Mutating a nanobody against a Chloroflexota response regulator receiver protein

The target was a response regulator receiver protein from Chloroflexota, possibly one domain of a longer chain. The site was a mostly helical surface with a short strand running through it, offering hydrophobic side chains, several charges and some accessible backbone.

Target sequence: MRLLIAEDDAMNRDMIARRMRWEGFAITLANDGAEALHLARTEMPDLILLDMGLPKQNGWEVARQLKSDDATRHIPIIALTAYVLPEDRIKGLASGCDAYELKPIDFERLIQRIHDLTSDPAAP

Starting nanobody (VHH, 116 residues): QLQLVESGGGLVQAGGSLRLSCTASGSTYDSGWFRQGPGKEREFVAYIVSSDGSTYYADSVKGRFTISRDNAKNTLYLQMNSLKSEDTAVYYCAAESASQSGNYVWGKGTRVTVSS

Predicted structure:
Amino acid sequence: MRLLIAEDDAMNRDMIARRMRWEGFAITLANDGAEALHLARTEMPDLILLDMGLPKQNGWEVARQLKSDDATRHIPIIALTAYVLPEDRIKGLASGCDAYELKPIDFERLIQRIHDLTSDPAAP
Amino acid sequence: QLQLVESGGGLVQAGGSLRLSCTASGSTYDSGWFRQGPGKEREFVAYIVSSDGSTYYADSVKGRFTISRDNAKNTLYLQMNSLKSEDTAVYYCAAESASQSGNYVWGKGTRVTVSS
């Protein structure tokens, strides 16, 4: 199973990628929204972890573009966010995100959510 | 697994009214209505917060649409009044699963067509 992780903070990005690789995921990394769009289209990941706090990049806009494109709209998106008001959840849903996960990340819950949103169950 | 089923869509004349329903197979937390018009991106319509009942509306529907819910029936409603041709869209219900917090489930949508 292939994940695209879009996160601009190098420490957070490396921490998430290392844990997901240890769980057996193949990882593609993006450090901004333009890279995330490009890699989603060229690598065709099974799921995208998208940090909504990307600086200079509107994470909601990235999600919206991916979900409006026939080639990528089937790819589930989990929004990673530090703290949400209802307005933030509304923006994520309007952008087409399939779920959200609050930071600091609960990795056991995140892994289960990834499996719930894909057709590839964790157990076998 | 939480499932959502929308109903109540149809053809209606401009200025008319329509009530959409979204029935959930289990308990939900926050929930809302979204819509996608022809050739357009999905947009927010209305949202209700489960903890305090606060409601949120897109500017384009304020004063015309009312979101509500009936927790005993696990049903979310959208009352749409003073309908305009611009309201033509497939309307989707989305709800946060109470058993899997942070997961939102989407219905398959119900079509609303507003004729002149």

All structures and binding changes here were predicted by computer, and none was measured at the bench. Numbering runs sequentially along each chain and follows no antibody scheme. Mutations were always in the binder, each design being made from the best one so far, which I call the working design.

In the starting model, binder Phe34, Phe44, Tyr47, Val49, Tyr56, Tyr104 and Trp106 covered a helix face made of target Pro86, Ile90, Leu93 and Ala94. Binder Asp30 and Glu41 formed salt bridges with target Arg89 and Arg64, respectively, while the CDR3 loop reached target Tyr100, Arg113 and Asp116.

The first design was Gly102Trp, at a glycine whose backbone hydrogen-bonded to the backbone of target Tyr100. The model suggested that this mutation hindered recognition of the target. The variant could not be placed reliably, so there were no new contacts to read. My guess is that an indole is hard to fit where two main chains approach so closely.

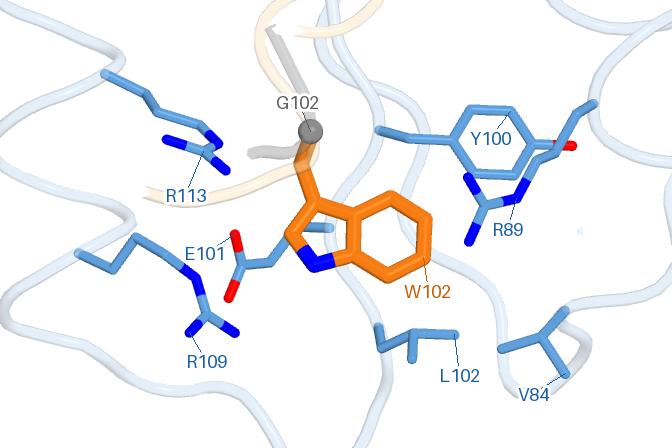
Gly102Trp near target Tyr100, Glu101 and Leu102, with the old side chain in gray, the new one in orange and target residues in blue. In every panel, a dashed line is a polar contact in that particular model; a bond that most other predictions lack is treated as absent in the text.

Design 2 paired Asp30Asn, at the salt bridge to target Arg89, with Gly102Met, at the backbone link to target Tyr100. Relative to the working design, the predicted interaction was far weaker. No trustworthy pose emerged. Neutralizing the aspartate and crowding the strand were both plausible causes, and this design could not separate them.

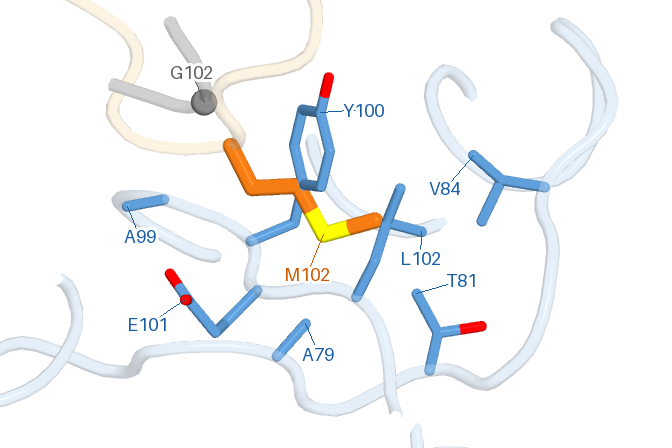
Gly102Met, overlaid on the earlier design's pose, near target Ala99, Tyr100 and Glu101.

Design 3 was Tyr104Arg alone, replacing a ring that lay against target Leu93 and Tyr100. As I read the prediction, this was a large loss for binding. The complex was too uncertain to inspect, but a flexible, charged side chain is probably a poor substitute for an aromatic ring beside a leucine and another ring.

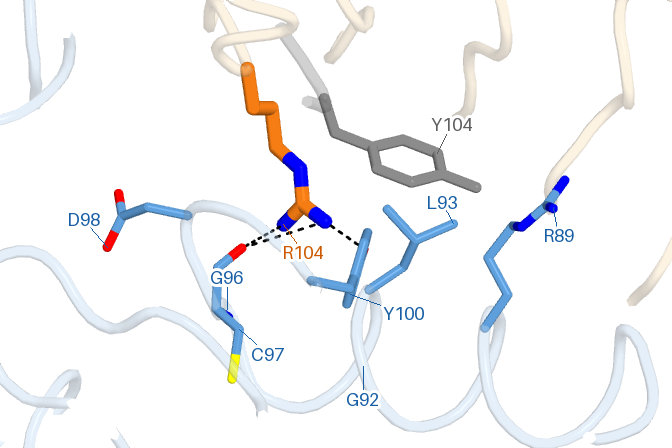
Tyr104Arg with target Arg89, Leu93 and Tyr100.

Design 4 combined Tyr47Leu and Glu96Pro. The tyrosine had rested on target Ile90, and the glutamate had hydrogen-bonded to target Tyr100. Computed binding was worse than that of the working design, with no dependable placement. Proline cannot reproduce glutamate's side-chain hydrogen bonds and restricts the backbone, while leucine offers less surface than tyrosine, so either could have contributed.

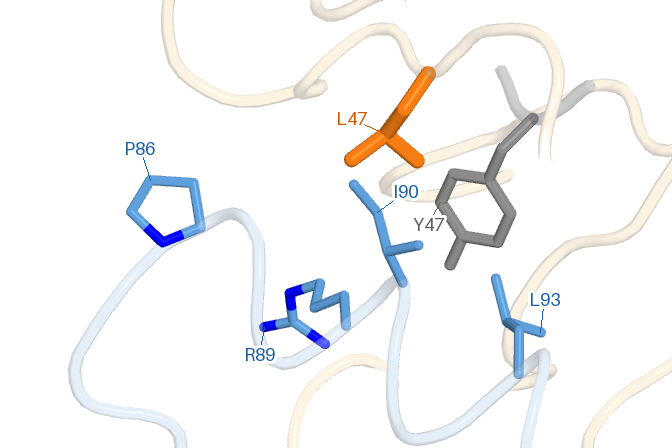
Tyr47Leu with target Pro86, Ile90 and Leu93.

In design 5, Tyr47Pro and Tyr104Asn replaced the ring on target Ile90 and the ring on target Leu93 and Tyr100. Modelling indicated that the pair severely hindered recognition. The binder's position was unresolved. I suspect that losing two aromatics stripped away much of the hydrophobic contact, and a proline might also have distorted the framework strand.

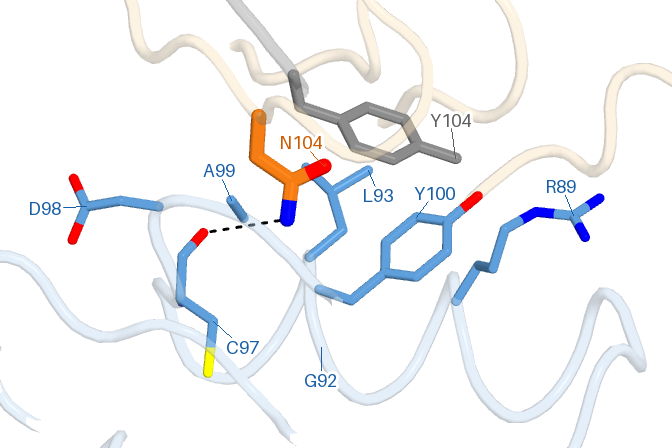
Tyr104Asn with target Leu93, Asp98 and Tyr100.

Design 6 carried Val49Thr and Tyr56His. Both original residues touched target Pro86, and the tyrosine also reached target Glu87 and Ile90. Against the working design, the modelled interaction came out weaker, and the geometry was uncertain. Both swaps roughly preserve shape while adding polarity, which may suit a proline and isoleucine surface poorly.

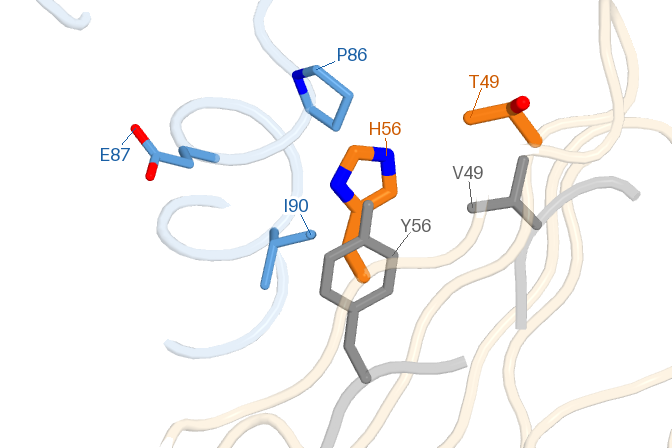
Val49Thr and Tyr56His with target Pro86, Glu87 and Ile90.

Design 7 joined Gly102Lys to Tyr104Leu, changing the glycine bonded to target Tyr100 and the tyrosine lying on target Leu93 and Tyr100. I read the result as a large predicted loss for binding. Without a credible pose, I could only infer that lysine was too bulky for the glycine's place, that leucine could not stand in for a flat ring, or both.

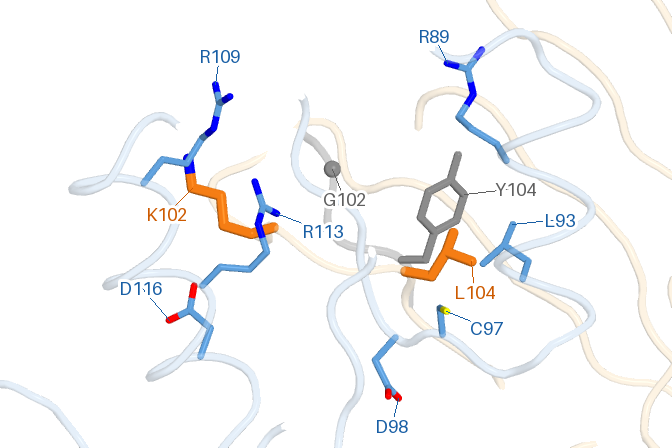
Gly102Lys and Tyr104Leu, overlaid on the earlier design's pose, near target Leu93, Asp98 and Arg113.

Design 8 introduced Tyr56Glu and Asn103Asp. The tyrosine had covered target Pro86, Glu87 and Ile90, while the asparagine leaned on target Arg113 and hydrogen-bonded to it. Predicted binding was far worse than that of the working design. No contacts could be assigned reliably. An aspartate near an arginine looks reasonable, but the target also has Asp116 nearby, and the new glutamate could have faced target Glu87, so repulsion may have compounded the lost ring.

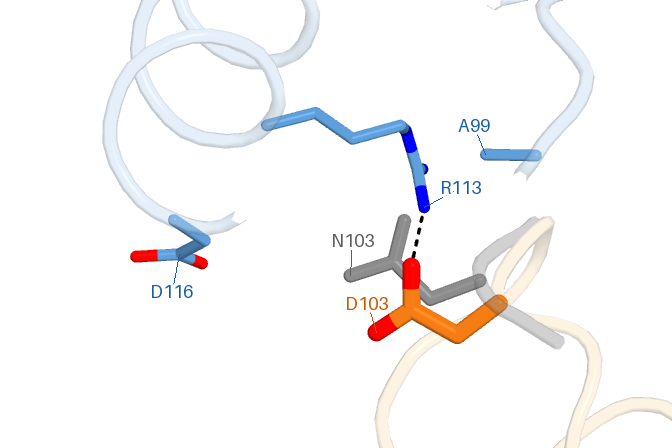
Asn103Asp with target Ala99, Arg113 and Asp116.

Design 9 made Tyr47Arg, at the contact with target Ile90, and Gly102Glu, at the backbone bond to target Tyr100. The model suggested that recognition suffered greatly, and it settled on no convincing arrangement. Burying either charge could have been costly, as could giving binder position 102 a side chain.

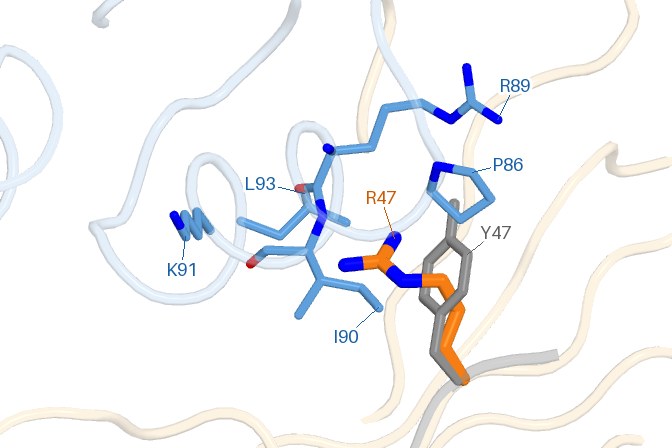
Tyr47Arg, overlaid on the earlier design's pose, near target Arg89, Ile90 and Leu93.

Design 10 contained Val49Arg and Ser101Tyr. The valine had sat against target Pro86, and the serine's backbone had hydrogen-bonded to target Arg113. Compared with the working design, the computed interaction was much weaker. The pose was again doubtful. Two small residues had become large ones, so crowding was a reasonable guess.

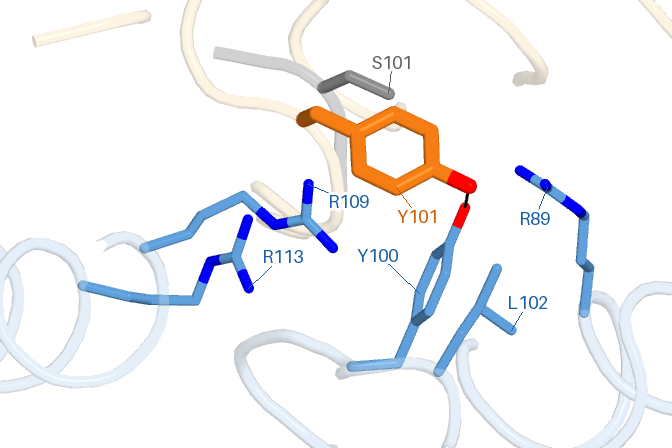
Ser101Tyr with target Tyr100, Arg109 and Arg113.

Design 11 brought together Tyr56Asn, at the ring over target Pro86, Glu87 and Ile90, and Gly102Val, at the link to target Tyr100. To my eye, the prediction amounted to a heavy loss for binding. It gave no structure worth interpreting. Asparagine would cover less of the helix, and a beta-branched valine might not tolerate the glycine's space or backbone angles. The starting sequence remained the working design.

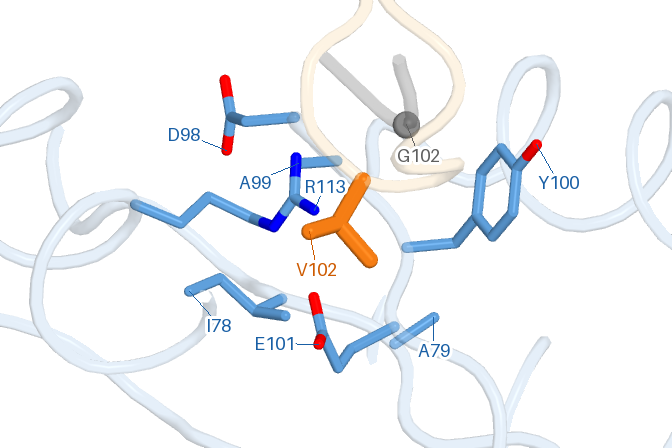
Gly102Val, overlaid on the earlier design's pose, near target Ala99, Tyr100 and Arg113.

Design 12 combined Asn103Arg and Tyr104Phe. The asparagine had engaged target Arg113, and the tyrosine target Leu93 and Tyr100. Predicted binding was better than that of the working design, and both mutations were carried forward. Binder Arg103 reached target Leu117, while Phe104 kept the ring contacts and added a main-chain hydrogen bond with the backbone of target Asp98. Elsewhere, binder Tyr47 picked up target Leu93, and the backbone of binder Ser101 bonded to target Arg109. The loop seemed to sit more snugly along the strand, though neither mutation could claim that alone.

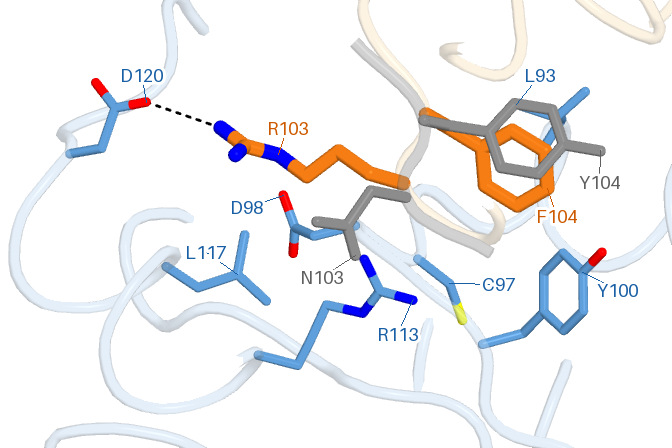
Asn103Arg and Tyr104Phe with target Leu93, Asp98, Tyr100 and Leu117.

Design 13 made Gln100His and Arg103Glu. The binder's glutamine had hydrogen-bonded to target Asp116, and its arginine had lain against target Leu117. The model suggested that these mutations hindered recognition, so they were dropped. The histidine only grazed target Arg113, the glutamate sat close to the equally negative target Asp116, and binder Ser101 lost its bond to target Arg109. Repulsion was a likely contributor, alongside the missing contacts.

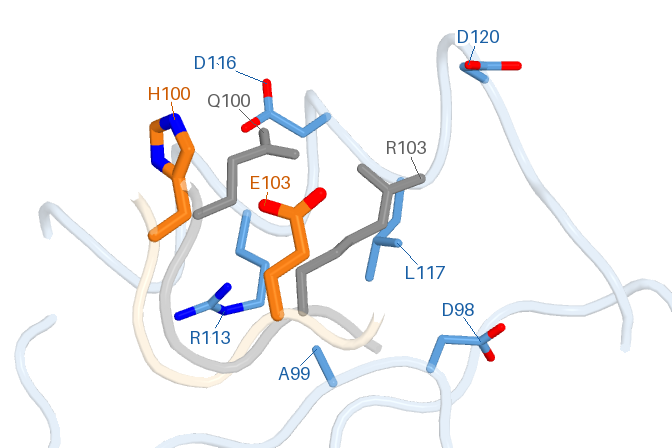
Gln100His and Arg103Glu with target Arg113, Asp116 and Leu117.

Design 14 paired Asp52Asn, at a position with no consistent target contact, with Gln100Asn, which shortened the side chain bonded to target Asp116. Relative to the working design, the predicted interaction was neither appreciably stronger nor weaker, and neither mutation was kept. Binder Asn100 hydrogen-bonded to target Arg113 instead, so one polar contact may simply have replaced another.

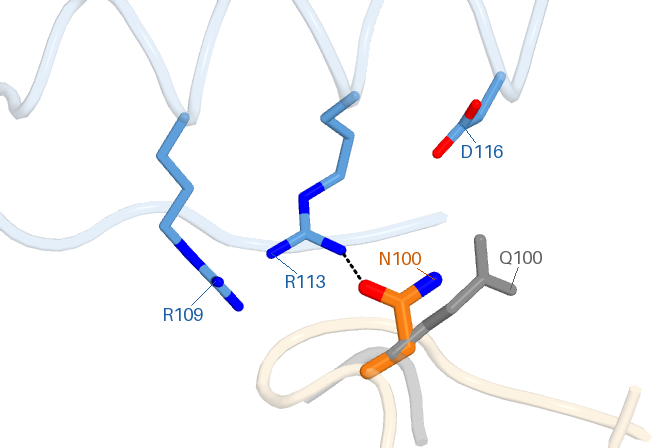
Gln100Asn with target Arg109, Arg113 and Asp116.

Design 15 carried Tyr29Leu and Ser101Val. The tyrosine had no lasting contact with the target, and the serine bonded through its backbone to target Arg109 and Arg113. As I saw it, this was a predicted gain for binding, and both mutations entered the working design. The leucine likewise made no steady contact and the valine kept the same backbone bonds, so the contacts did not explain the gain.

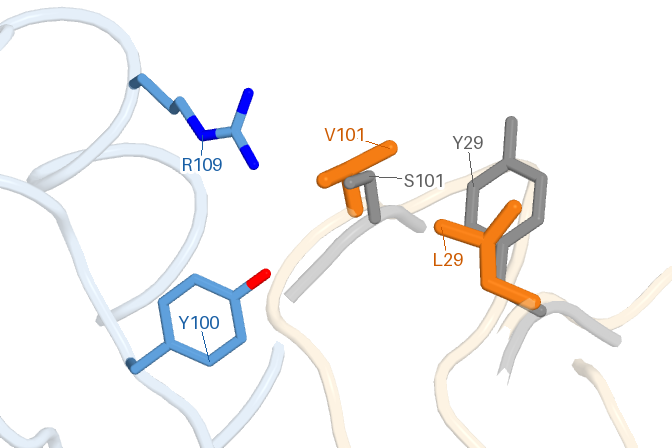
Tyr29Leu and Ser101Val with target Tyr100 and Arg109.

Design 16 was Glu96Asp alone. By then, the glutamate formed a salt bridge with target Arg89 and both touched and hydrogen-bonded to target Tyr100. Computed binding was better than that of the working design, so the mutation was retained. Aspartate preserved those interactions and also packed against target Arg89. Binder Tyr56, Arg103 and Phe104 gained contacts with target Glu87, Arg113 and Cys97, respectively, although binder Gln100 let go of target Asp116 and Phe104 left target Ala99. The same charge on a shorter side chain probably let the surfaces settle closer.

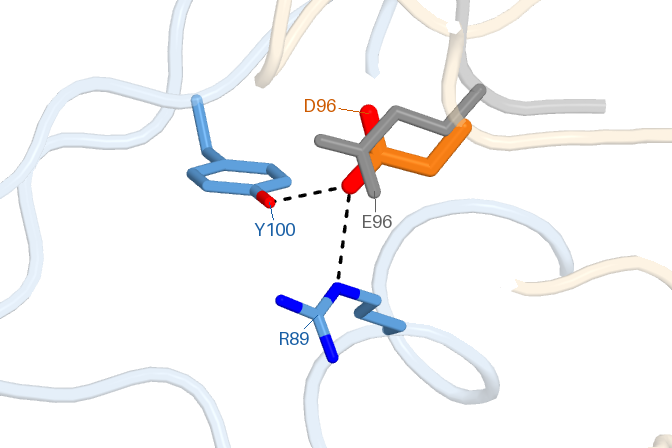
Glu96Asp with target Arg89 and Tyr100.

Design 17 was Arg103Ser, at an arginine that now lay across target Arg113 and Leu117 and formed a salt bridge with target Asp120. The model suggested that this strongly hindered recognition, and the arginine stayed. Serine merely brushed target Asp98, Ala99 and Arg113. Packing was also lost between binder Tyr56 and target Glu87, and between binder Asp96 and target Arg89. Arginine's reach and charge apparently helped to seat the wider interface.

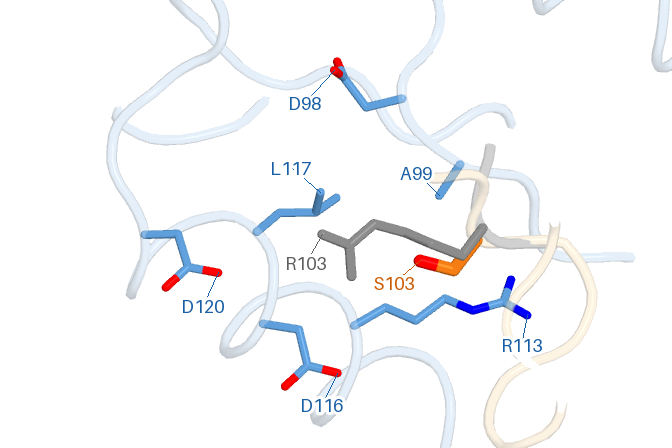
Arg103Ser with target Arg113, Leu117 and Asp120.

The best overall was design 16, carrying Tyr29Leu, Glu96Asp, Ser101Val, Asn103Arg and Tyr104Phe. Its predicted binding was far better than that of the starting nanobody, although the modelled interface was only moderately certain.

Final sequence: QLQLVESGGGLVQAGGSLRLSCTASGSTLDSGWFRQGPGKEREFVAYIVSSDGSTYYADSVKGRFTISRDNAKNTLYLQMNSLKSEDTAVYYCAADSASQVGRFVWGKGTRVTVSS

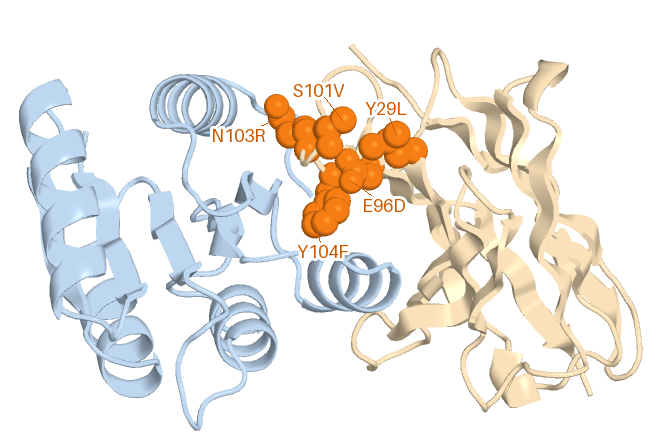
The whole final complex, with the target in pale blue, the binder in pale orange and side chains that differ from the start as orange spheres.

For this target, the predictions favored a CDR3 fitted closely to the strand. The clearest evidence came from single mutations, which supported a short acid at binder position 96 facing target Arg89 and Tyr100, glycine at 102 for the backbone pairing, and a long, positive arginine at 103 reaching target Leu117 and Asp120. Binder position 104 fared best with an aromatic ring against target Leu93 and Tyr100, though phenylalanine's advantage over tyrosine was never isolated. Binder position 101 bonded through its backbone and accepted valine, while the bond from binder Gln100 to target Asp116 looked dispensable.

The predictions also favored keeping hydrophobic cover over target Pro86, Ile90 and Leu93 from binder Tyr47, Val49 and Tyr56, with the caveat that these were only changed in double mutants. Binder Phe34, Phe44 and Trp106 completed that cover and were never varied, and the salt bridges from binder Asp30 and Glu41 persisted. On this computed evidence, I would avoid larger residues at 102, short or acidic ones at 103, non-aromatic ones at 104, and added charge or polarity over the target's hydrophobic helix face.